Engineer: The binder covers a surface of strands and adjoining loops on the chloroplast ATP synthase epsilon chain from Pentapetalae.

The target sequence is: MTLLKLCVLTPNQIVWDSEVEQIILSTSSGQIGILPNHIPIATALNIGILRLNSNGQWFSIALMGGVARIANNAITILVKDAKVR

The starting antibody Fv is: VH: EVQLVQSGAEVKKPGASVKVSCKASGYDIIFYGMHWVRQAPGQGLEWIGGILPAVDVAYYRRKFQGRVTMTADTSTSTVYMELSSLRSEDTAVYYCARLGPFLSLDPPYLDYWGQGTLVTVSS VL: DVQVTQSPSSLSASVGDRVTITCRSSQSVKPGSRLNSLSWYLHKPGKAPQLLIYDISNRASGVPDRFSGSGSGTDFTLTISSLQPEDFATYYCLQQRGFLPTFGQGTKVEIK

A model of the two together, with the target as the first chain:
């Protein structure tokens, strides 16, 4: 099974760094679902919630201000602040 | 193509400030970091600090904390470094360098560099 | 704090020589780490530094294959297999941990 390599970081720390099965990124402009082999995207983030599935379990990370890039089954999210829920 | 074009050489007296600009083209600066590196005569490369425009956060080498400010203007794709309370040992060539590709699988490195700005501090 | 030490500080060599430069870090580097990396740069007076090697062993675009990087753990090597006239320069390794880089002190390669 192909997995996504997810990294969520702030300037001060790594908030999440693992392989995950999928993510759902919900922002004020809409919702983006990401599975393996998704086309490349790069987007600014204002306020959002990242939902991720790891080993069949869903987690949520609240995100504040930043950018996300998805390419080559890698997702890197740099935000000013993040809170795992 | 990616280019980083810096402002011209400066001559300053001790105690003054200098503000060096780095205009980026060929990419969107919010997806990368920008670092500043200097080389004083007879010395090696020295990292000063960096900025992450996407989150408007700057971080500095401890040696420069309190004397350096880095800012970004995303509307003009320009990053600035201001160094205050200049001393003669601040005479150096100052480079901006793009921190990439930290938004990818690849480990980060400084892939594109500005041409350098000579700052001379003399009485 | 990460400490990065290059050796030698300088060397003299002739065109065609094999040159080896060593970089030692106080903190280990694993290949493929997104936020902990080792890279090599070339710097000539009057010019901007130029990326040579990233992630320990990968040549940057346009870098001749006479340049190679290797190493693991805390010990890393830049090798120039057959030195050319344009290779006389100062070489730097850089360890980047998170967003914070540490340069080695540099190795000046001079013509004999």

Analyst: I use H: and L: for the binder's heavy and light chains, and no prefix for the target. Numbering runs sequentially along each chain. Every structure and binding effect here is computed rather than measured. Each candidate is compared with the parent, the best design so far.

Engineer: Does H:V57K, in CDR-H2, strengthen or weaken the complex?

Analyst: It is predicted to strengthen it greatly, and this candidate becomes the parent. Lysine rests against the target's loop residue P11, as valine does, while H:Y59 gains a hydrogen bond to the P11 backbone. The longer side chain may help seat its neighbour, though the contacts hardly explain so large a gain.

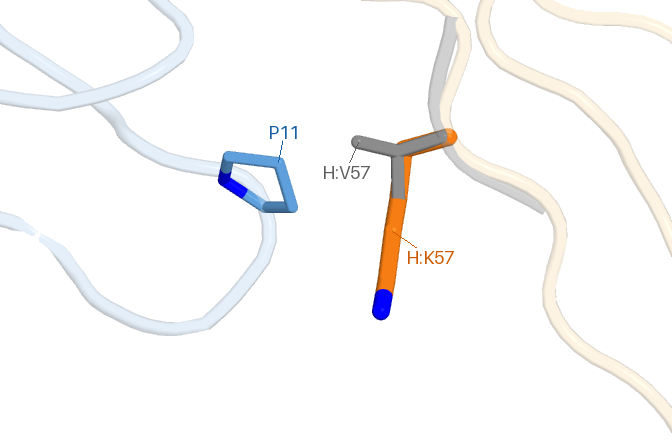
H:V57K beside P11, with the old side chain gray, the new one orange and the target's residues blue. The close-ups each come from a single predicted structure, whose polar contacts are dashed; only those that persist from model to model count as bonds in the text.

Engineer: What's the effect of H:V55L, in the same loop?

Analyst: Negative, by prediction. Leucine keeps valine's contacts with the strand residues L78, V79 and K80, and also reaches P11. However, H:K57 and L:F99 lose P11, and the H:Y59 hydrogen bond goes. The extra bulk seems to displace useful neighbours, so valine stays.

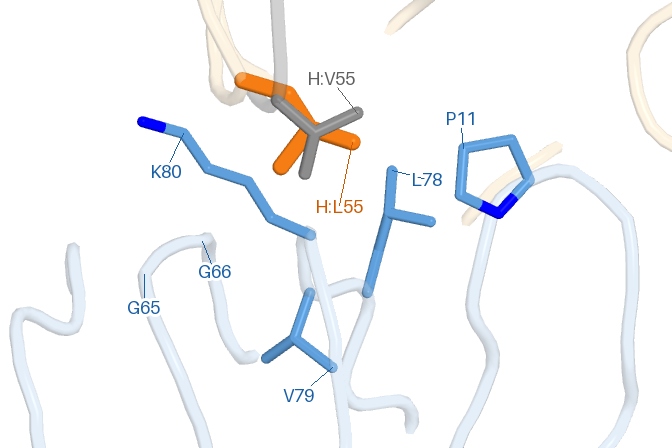
H:V55L with P11, L78, V79 and K80.

Engineer: Does H:V55F make this a better binder?

Analyst: No, a far worse one in the predictions. Phenylalanine adds P11 and G66 to valine's contacts, but the same neighbours lose their hold on P11. Touching more of the target apparently does not repay that disruption, and the parent stands.

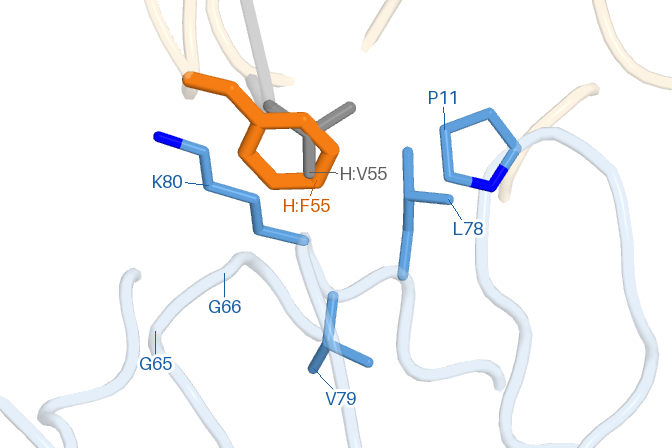
H:V55F with P11, G66, L78, V79 and K80.

Engineer: How does H:L105D, in CDR-H3, compare with the parent?

Analyst: Its predicted affinity falls short. Leucine lies against K5 and A74, whereas aspartate forms a salt bridge with K5 and leaves A74. Although H:L103 gains a backbone hydrogen bond to T76, the new polar contacts probably fail to cover the lost packing and the cost of stripping water from a charge.

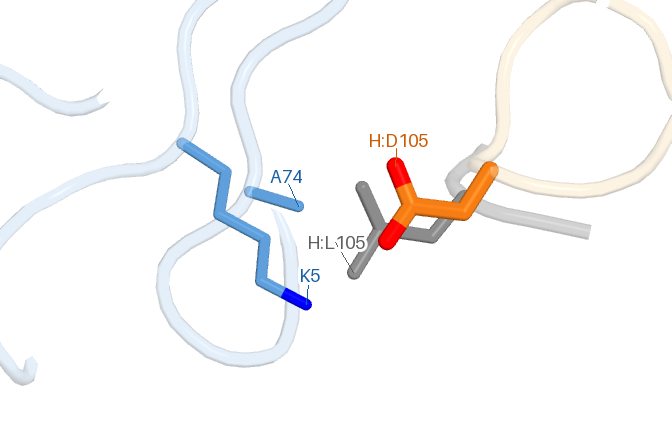
H:L105D with K5 and A74.

Engineer: Is binding lower or higher after H:F102I and H:L105A together with L:R34L, in CDR-L1?

Analyst: Much lower, as modelled. In the parent, H:F102 touches L78, H:L105 meets K5 and A74, and L:R34 lies against C7 and hydrogen bonds to T76. The candidate cannot be placed reliably on the target, so its contacts are unknown, and no single mutation can take the blame.

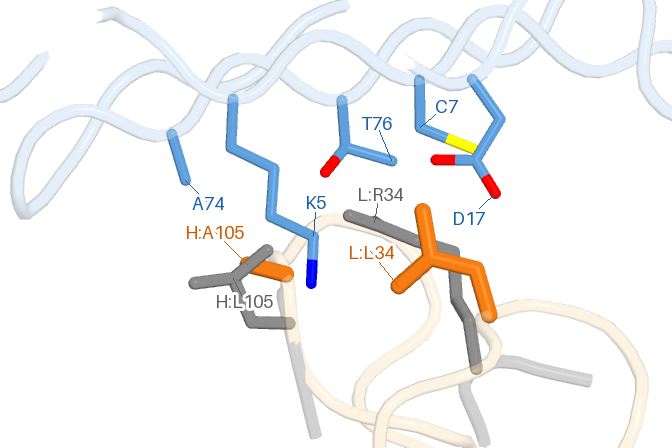
L:R34L and H:L105A with K5, C7, A74 and T76.

Engineer: Should I expect H:Y59W, in CDR-H2, to keep, gain or lose binding?

Analyst: Expect it to lose binding. Tyrosine touches P11 and hydrogen bonds to its backbone, while tryptophan finds no lasting contact. Its larger ring presumably cannot present a donor in the same place. The parent is unchanged.

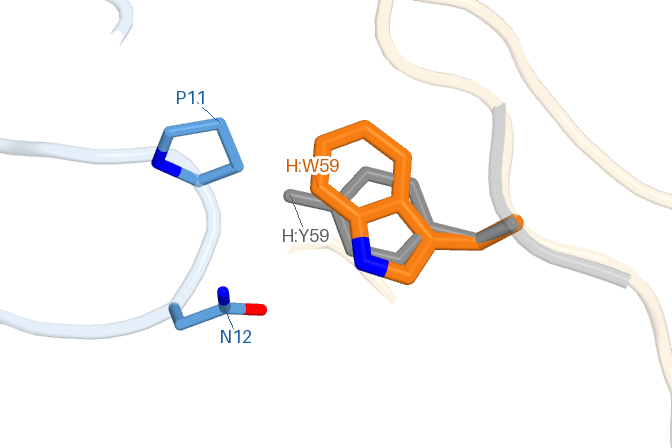
H:Y59W with P11 and N12.

Engineer: Do H:V55F, H:Y59R and H:L103D together strengthen or weaken the complex?

Analyst: They are predicted to strengthen it, and all three pass into the new parent. The binder shifts on the target. H:F55 adds G65 and G66 to valine's contacts, and H:R59 keeps the P11 hydrogen bond while reaching N12. In CDR-H3, leucine's packing with R69 and T76 and its backbone bond to R69 give way to a backbone bond from H:D103 to N72.

Elsewhere, H:F102 gains packing and a backbone bond with T76, H:L52 gains P11, and H:A54 loses V67. With so much moving, this candidate alone cannot tell us which mutation helps.

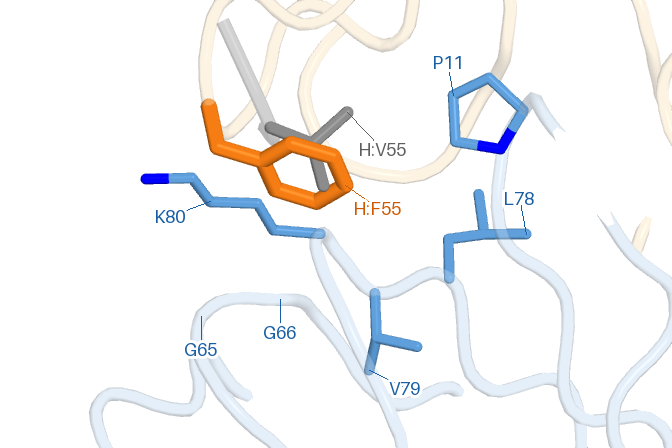
H:V55F with G65, G66, L78, V79 and K80.

Engineer: What's the effect of H:L105P?

Analyst: Positive, as computed, so it is carried forward. Proline covers K5 and A74 just as leucine does, and H:F31 loses T43, so the contacts do not explain the gain. Proline may steady CDR-H3 by restricting its backbone, while preserving the nonpolar contact that aspartate gives up.

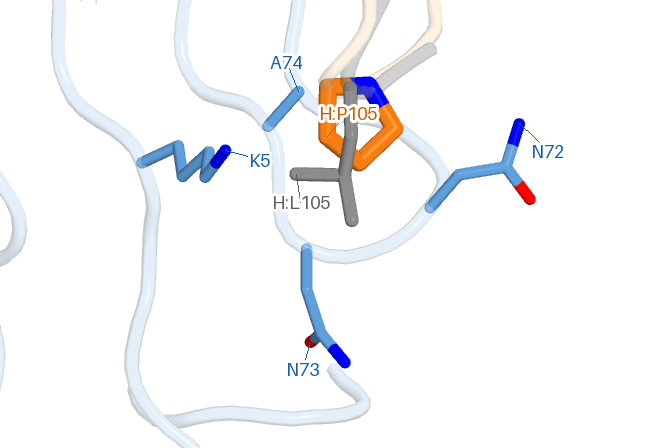
H:L105P with K5, N72, N73 and A74.

Engineer: Does L:R34S make it a better binder?

Analyst: No, it is predicted to be far worse. In this parent, arginine lies along K5 and C7 and hydrogen bonds to T76 and the backbones of K5 and I75. Serine retains only the bond from its own backbone to D17, and H:F102 loses its bond to T76. Serine looks too short to span these strands.

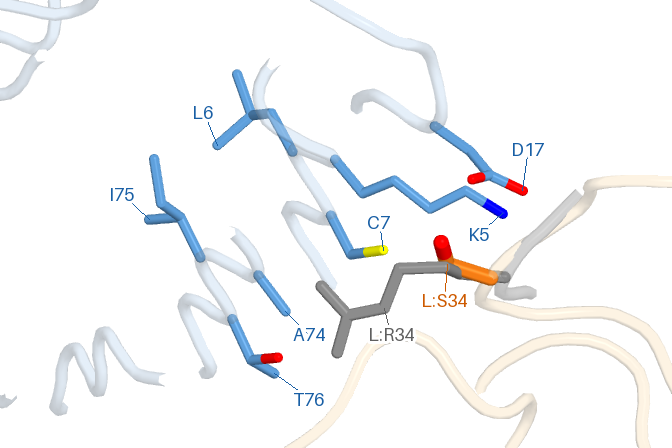
L:R34S with K5, C7, D17, I75 and T76.

Engineer: How does the affinity of H:F102L compare with the parent's?

Analyst: It falls far short in the predictions. Phenylalanine sits against T76 and L78, with its backbone bonded to T76, but the leucine candidate has no dependable bound arrangement. The broad, flat ring may be what holds this part of CDR-H3 against the strand.

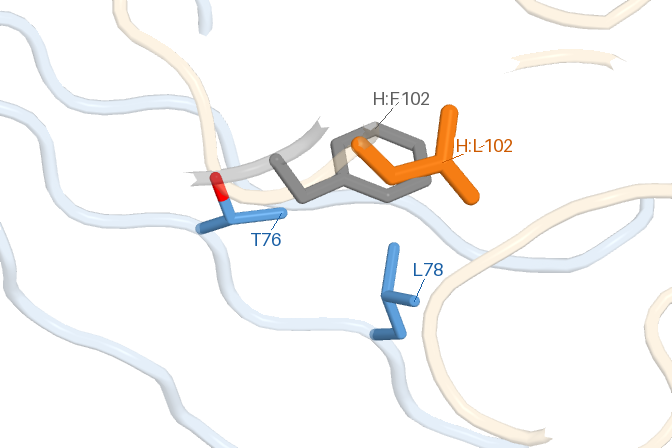
H:F102L with T76 and L78.

Engineer: Is binding lower or higher after H:Y32F, H:S104M and L:G32D?

Analyst: Computed binding is much lower. In the parent, H:Y32 in CDR-H1 only grazes R69 and L78, H:S104 brushes A71, N72 and A74, and L:G32 just reaches K5. The candidate's placement is uncertain, leaving the cause open. Even lightly touching positions may matter for loop shape or have little room to spare.

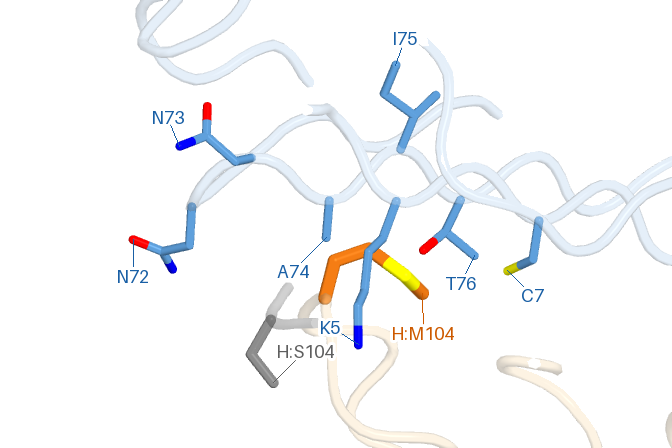
H:S104M, overlaid on the parent's pose, with K5, N72 and A74.

Engineer: Is H:D103G expected to keep, gain or lose binding?

Analyst: It is expected to lose a great deal. In the current parent, aspartate makes a salt bridge with R69 as well as its backbone bond to N72. No trustworthy pose emerges with glycine, which removes the charge and probably loosens the loop too.

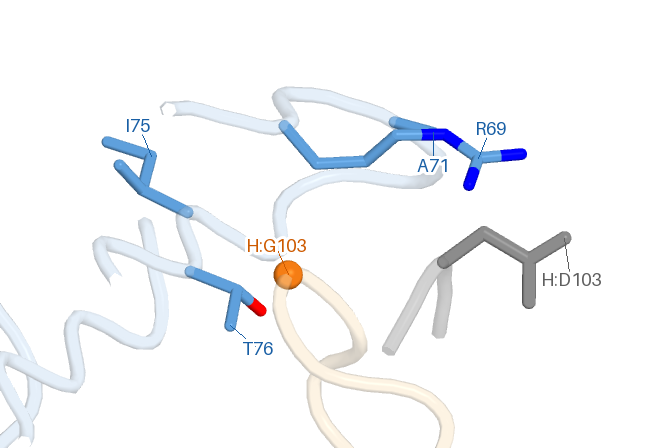
H:D103G, overlaid on the parent's pose, with R69, A71, I75 and T76.

Engineer: Do H:P105E, L:R34D and L:F99Y strengthen or weaken the complex?

Analyst: They weaken it severely, by prediction. The parent has H:P105 on K5 and A74, L:R34 bonded across the strands, and L:F99, in CDR-L3, on P11. The new contacts cannot be read with confidence. Reversing the arginine's charge and removing the proline are both plausible causes, but their effects cannot be separated from each other or from the tyrosine's.

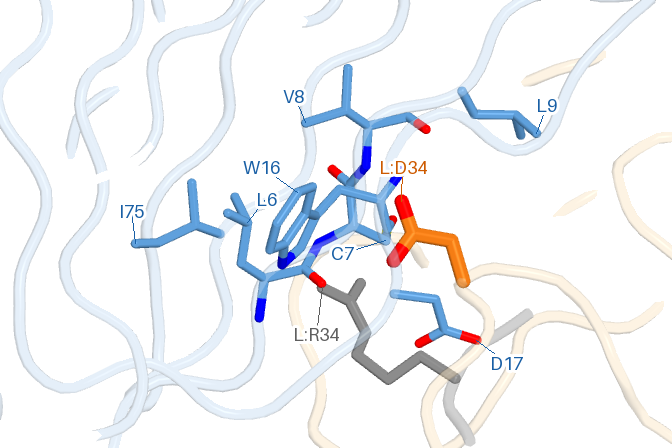
L:R34D, overlaid on the parent's pose, with C7, L9, D17 and I75.

Engineer: What's the effect of L:R34W alone?

Analyst: Strongly negative, as modelled. Tryptophan lies against C7, D17 and T76 and keeps the backbone bond to D17, but lacks arginine's hydrogen bonds to K5, I75 and T76. Next door, L:L35 loses C7 and L9. Gains by H:A54 at V67 and H:R59 at the N12 backbone do not compensate, which suggests that bulk cannot replace arginine's donors.

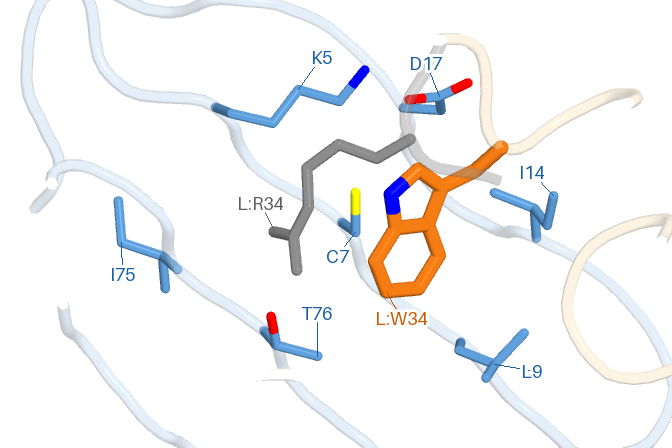
L:R34W with K5, C7, L9, D17, I75 and T76.

Engineer: Does H:L52I, in CDR-H2, improve the binder?

Analyst: No, predicted binding is about the same. Both isomers touch P11 and L78, so either nonpolar shape seems to fit. H:A54 picks up V67 and H:F55 picks up P11 without clear benefit, and the parent keeps leucine.

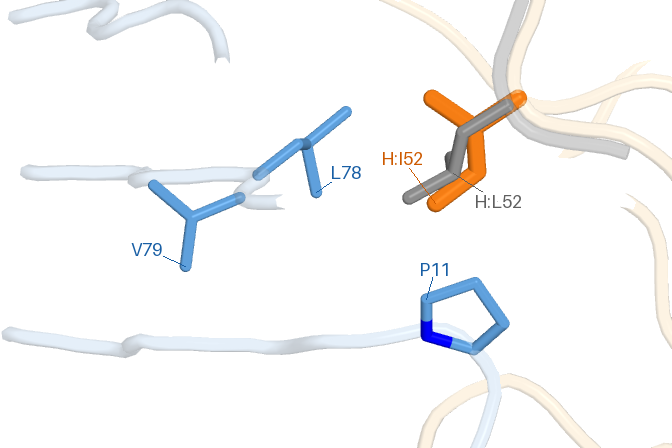
H:L52I with P11, L78 and V79.

Engineer: How does H:F55V, restoring the starting residue, compare with the parent?

Analyst: It outperforms the parent in predicted affinity and replaces it. Valine keeps V79 and K80 but gives up G66 and L78, and H:R59 loses N12. In return, H:A54 meets V67, and H:K57 lies against K80 and hydrogen bonds to its backbone. A small side chain again seems to leave its neighbours room, so the earlier triple mutation probably succeeds despite its phenylalanine.

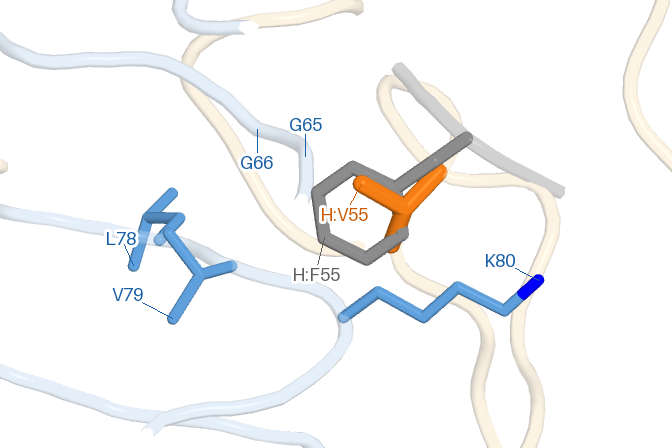
H:F55V with G66, L78, V79 and K80.

Engineer: Is binding lower or higher after H:R59Y, also a return to the starting residue?

Analyst: Much lower, by prediction, so arginine stays. It touches P11 and bonds to its backbone, whereas tyrosine now makes no stable contact. H:K57 loses K80 and H:F102 loses L78, although H:V55 and L:F99 gain L78. Tyrosine does bond to P11 in an earlier parent, so the preference for arginine may depend on the shifted pose.

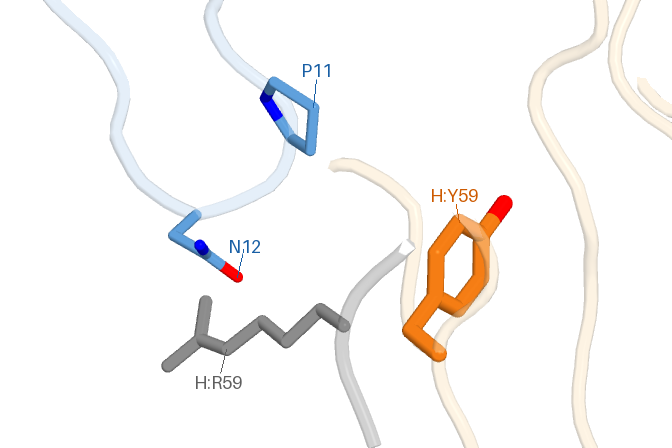
H:R59Y with P11 and N12.

Engineer: Which design is best overall?

Analyst: The candidate produced by H:F55V. It differs from the start by H:V57K, H:Y59R, H:L103D and H:L105P, and is predicted to bind far better, with a confidently modelled interface.

Its sequence is: VH: EVQLVQSGAEVKKPGASVKVSCKASGYDIIFYGMHWVRQAPGQGLEWIGGILPAVDKARYRRKFQGRVTMTADTSTSTVYMELSSLRSEDTAVYYCARLGPFDSPDPPYLDYWGQGTLVTVSS VL: DVQVTQSPSSLSASVGDRVTITCRSSQSVKPGSRLNSLSWYLHKPGKAPQLLIYDISNRASGVPDRFSGSGSGTDFTLTISSLQPEDFATYYCLQQRGFLPTFGQGTKVEIK

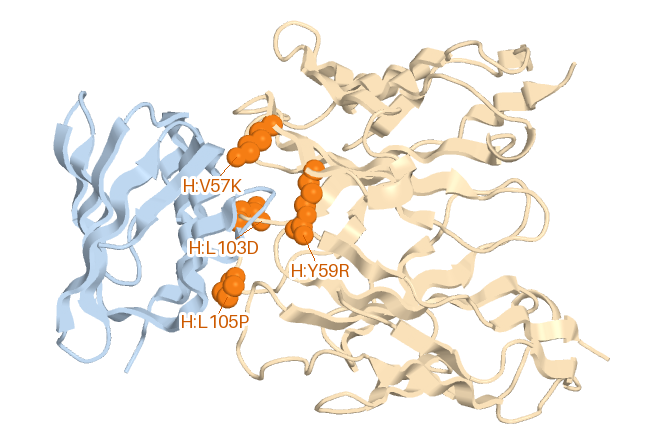
The whole final complex, with the target pale blue, the binder pale orange and the side chains that differ from the start as orange spheres.

Engineer: So what does this target want from a binder?

Analyst: The predictions favor nonpolar cover for its strands, pinned by well-placed polar contacts. The cover comes from an aromatic H:F102 on T76 and L78, H:I30 and H:F31 around V67, L:L35 on C7, L9 and I14, and leucine or isoleucine at H:52. Long hydrogen bond donors suit the target's accessible backbone: L:R34 at K5 and I75, H:R59 at P11, and H:K57 at K80. An acidic H:D103 pairs with R69, while compact H:V55 and rigid H:P105 complete the fit.

They disfavor extra bulk at H:55, aspartate at H:105, glycine at H:103, a smaller aliphatic residue at H:102, and replacing the arginine at L:34 or H:59. On this surface, an added contact is worth judging by what the neighbouring residues lose to make room for it.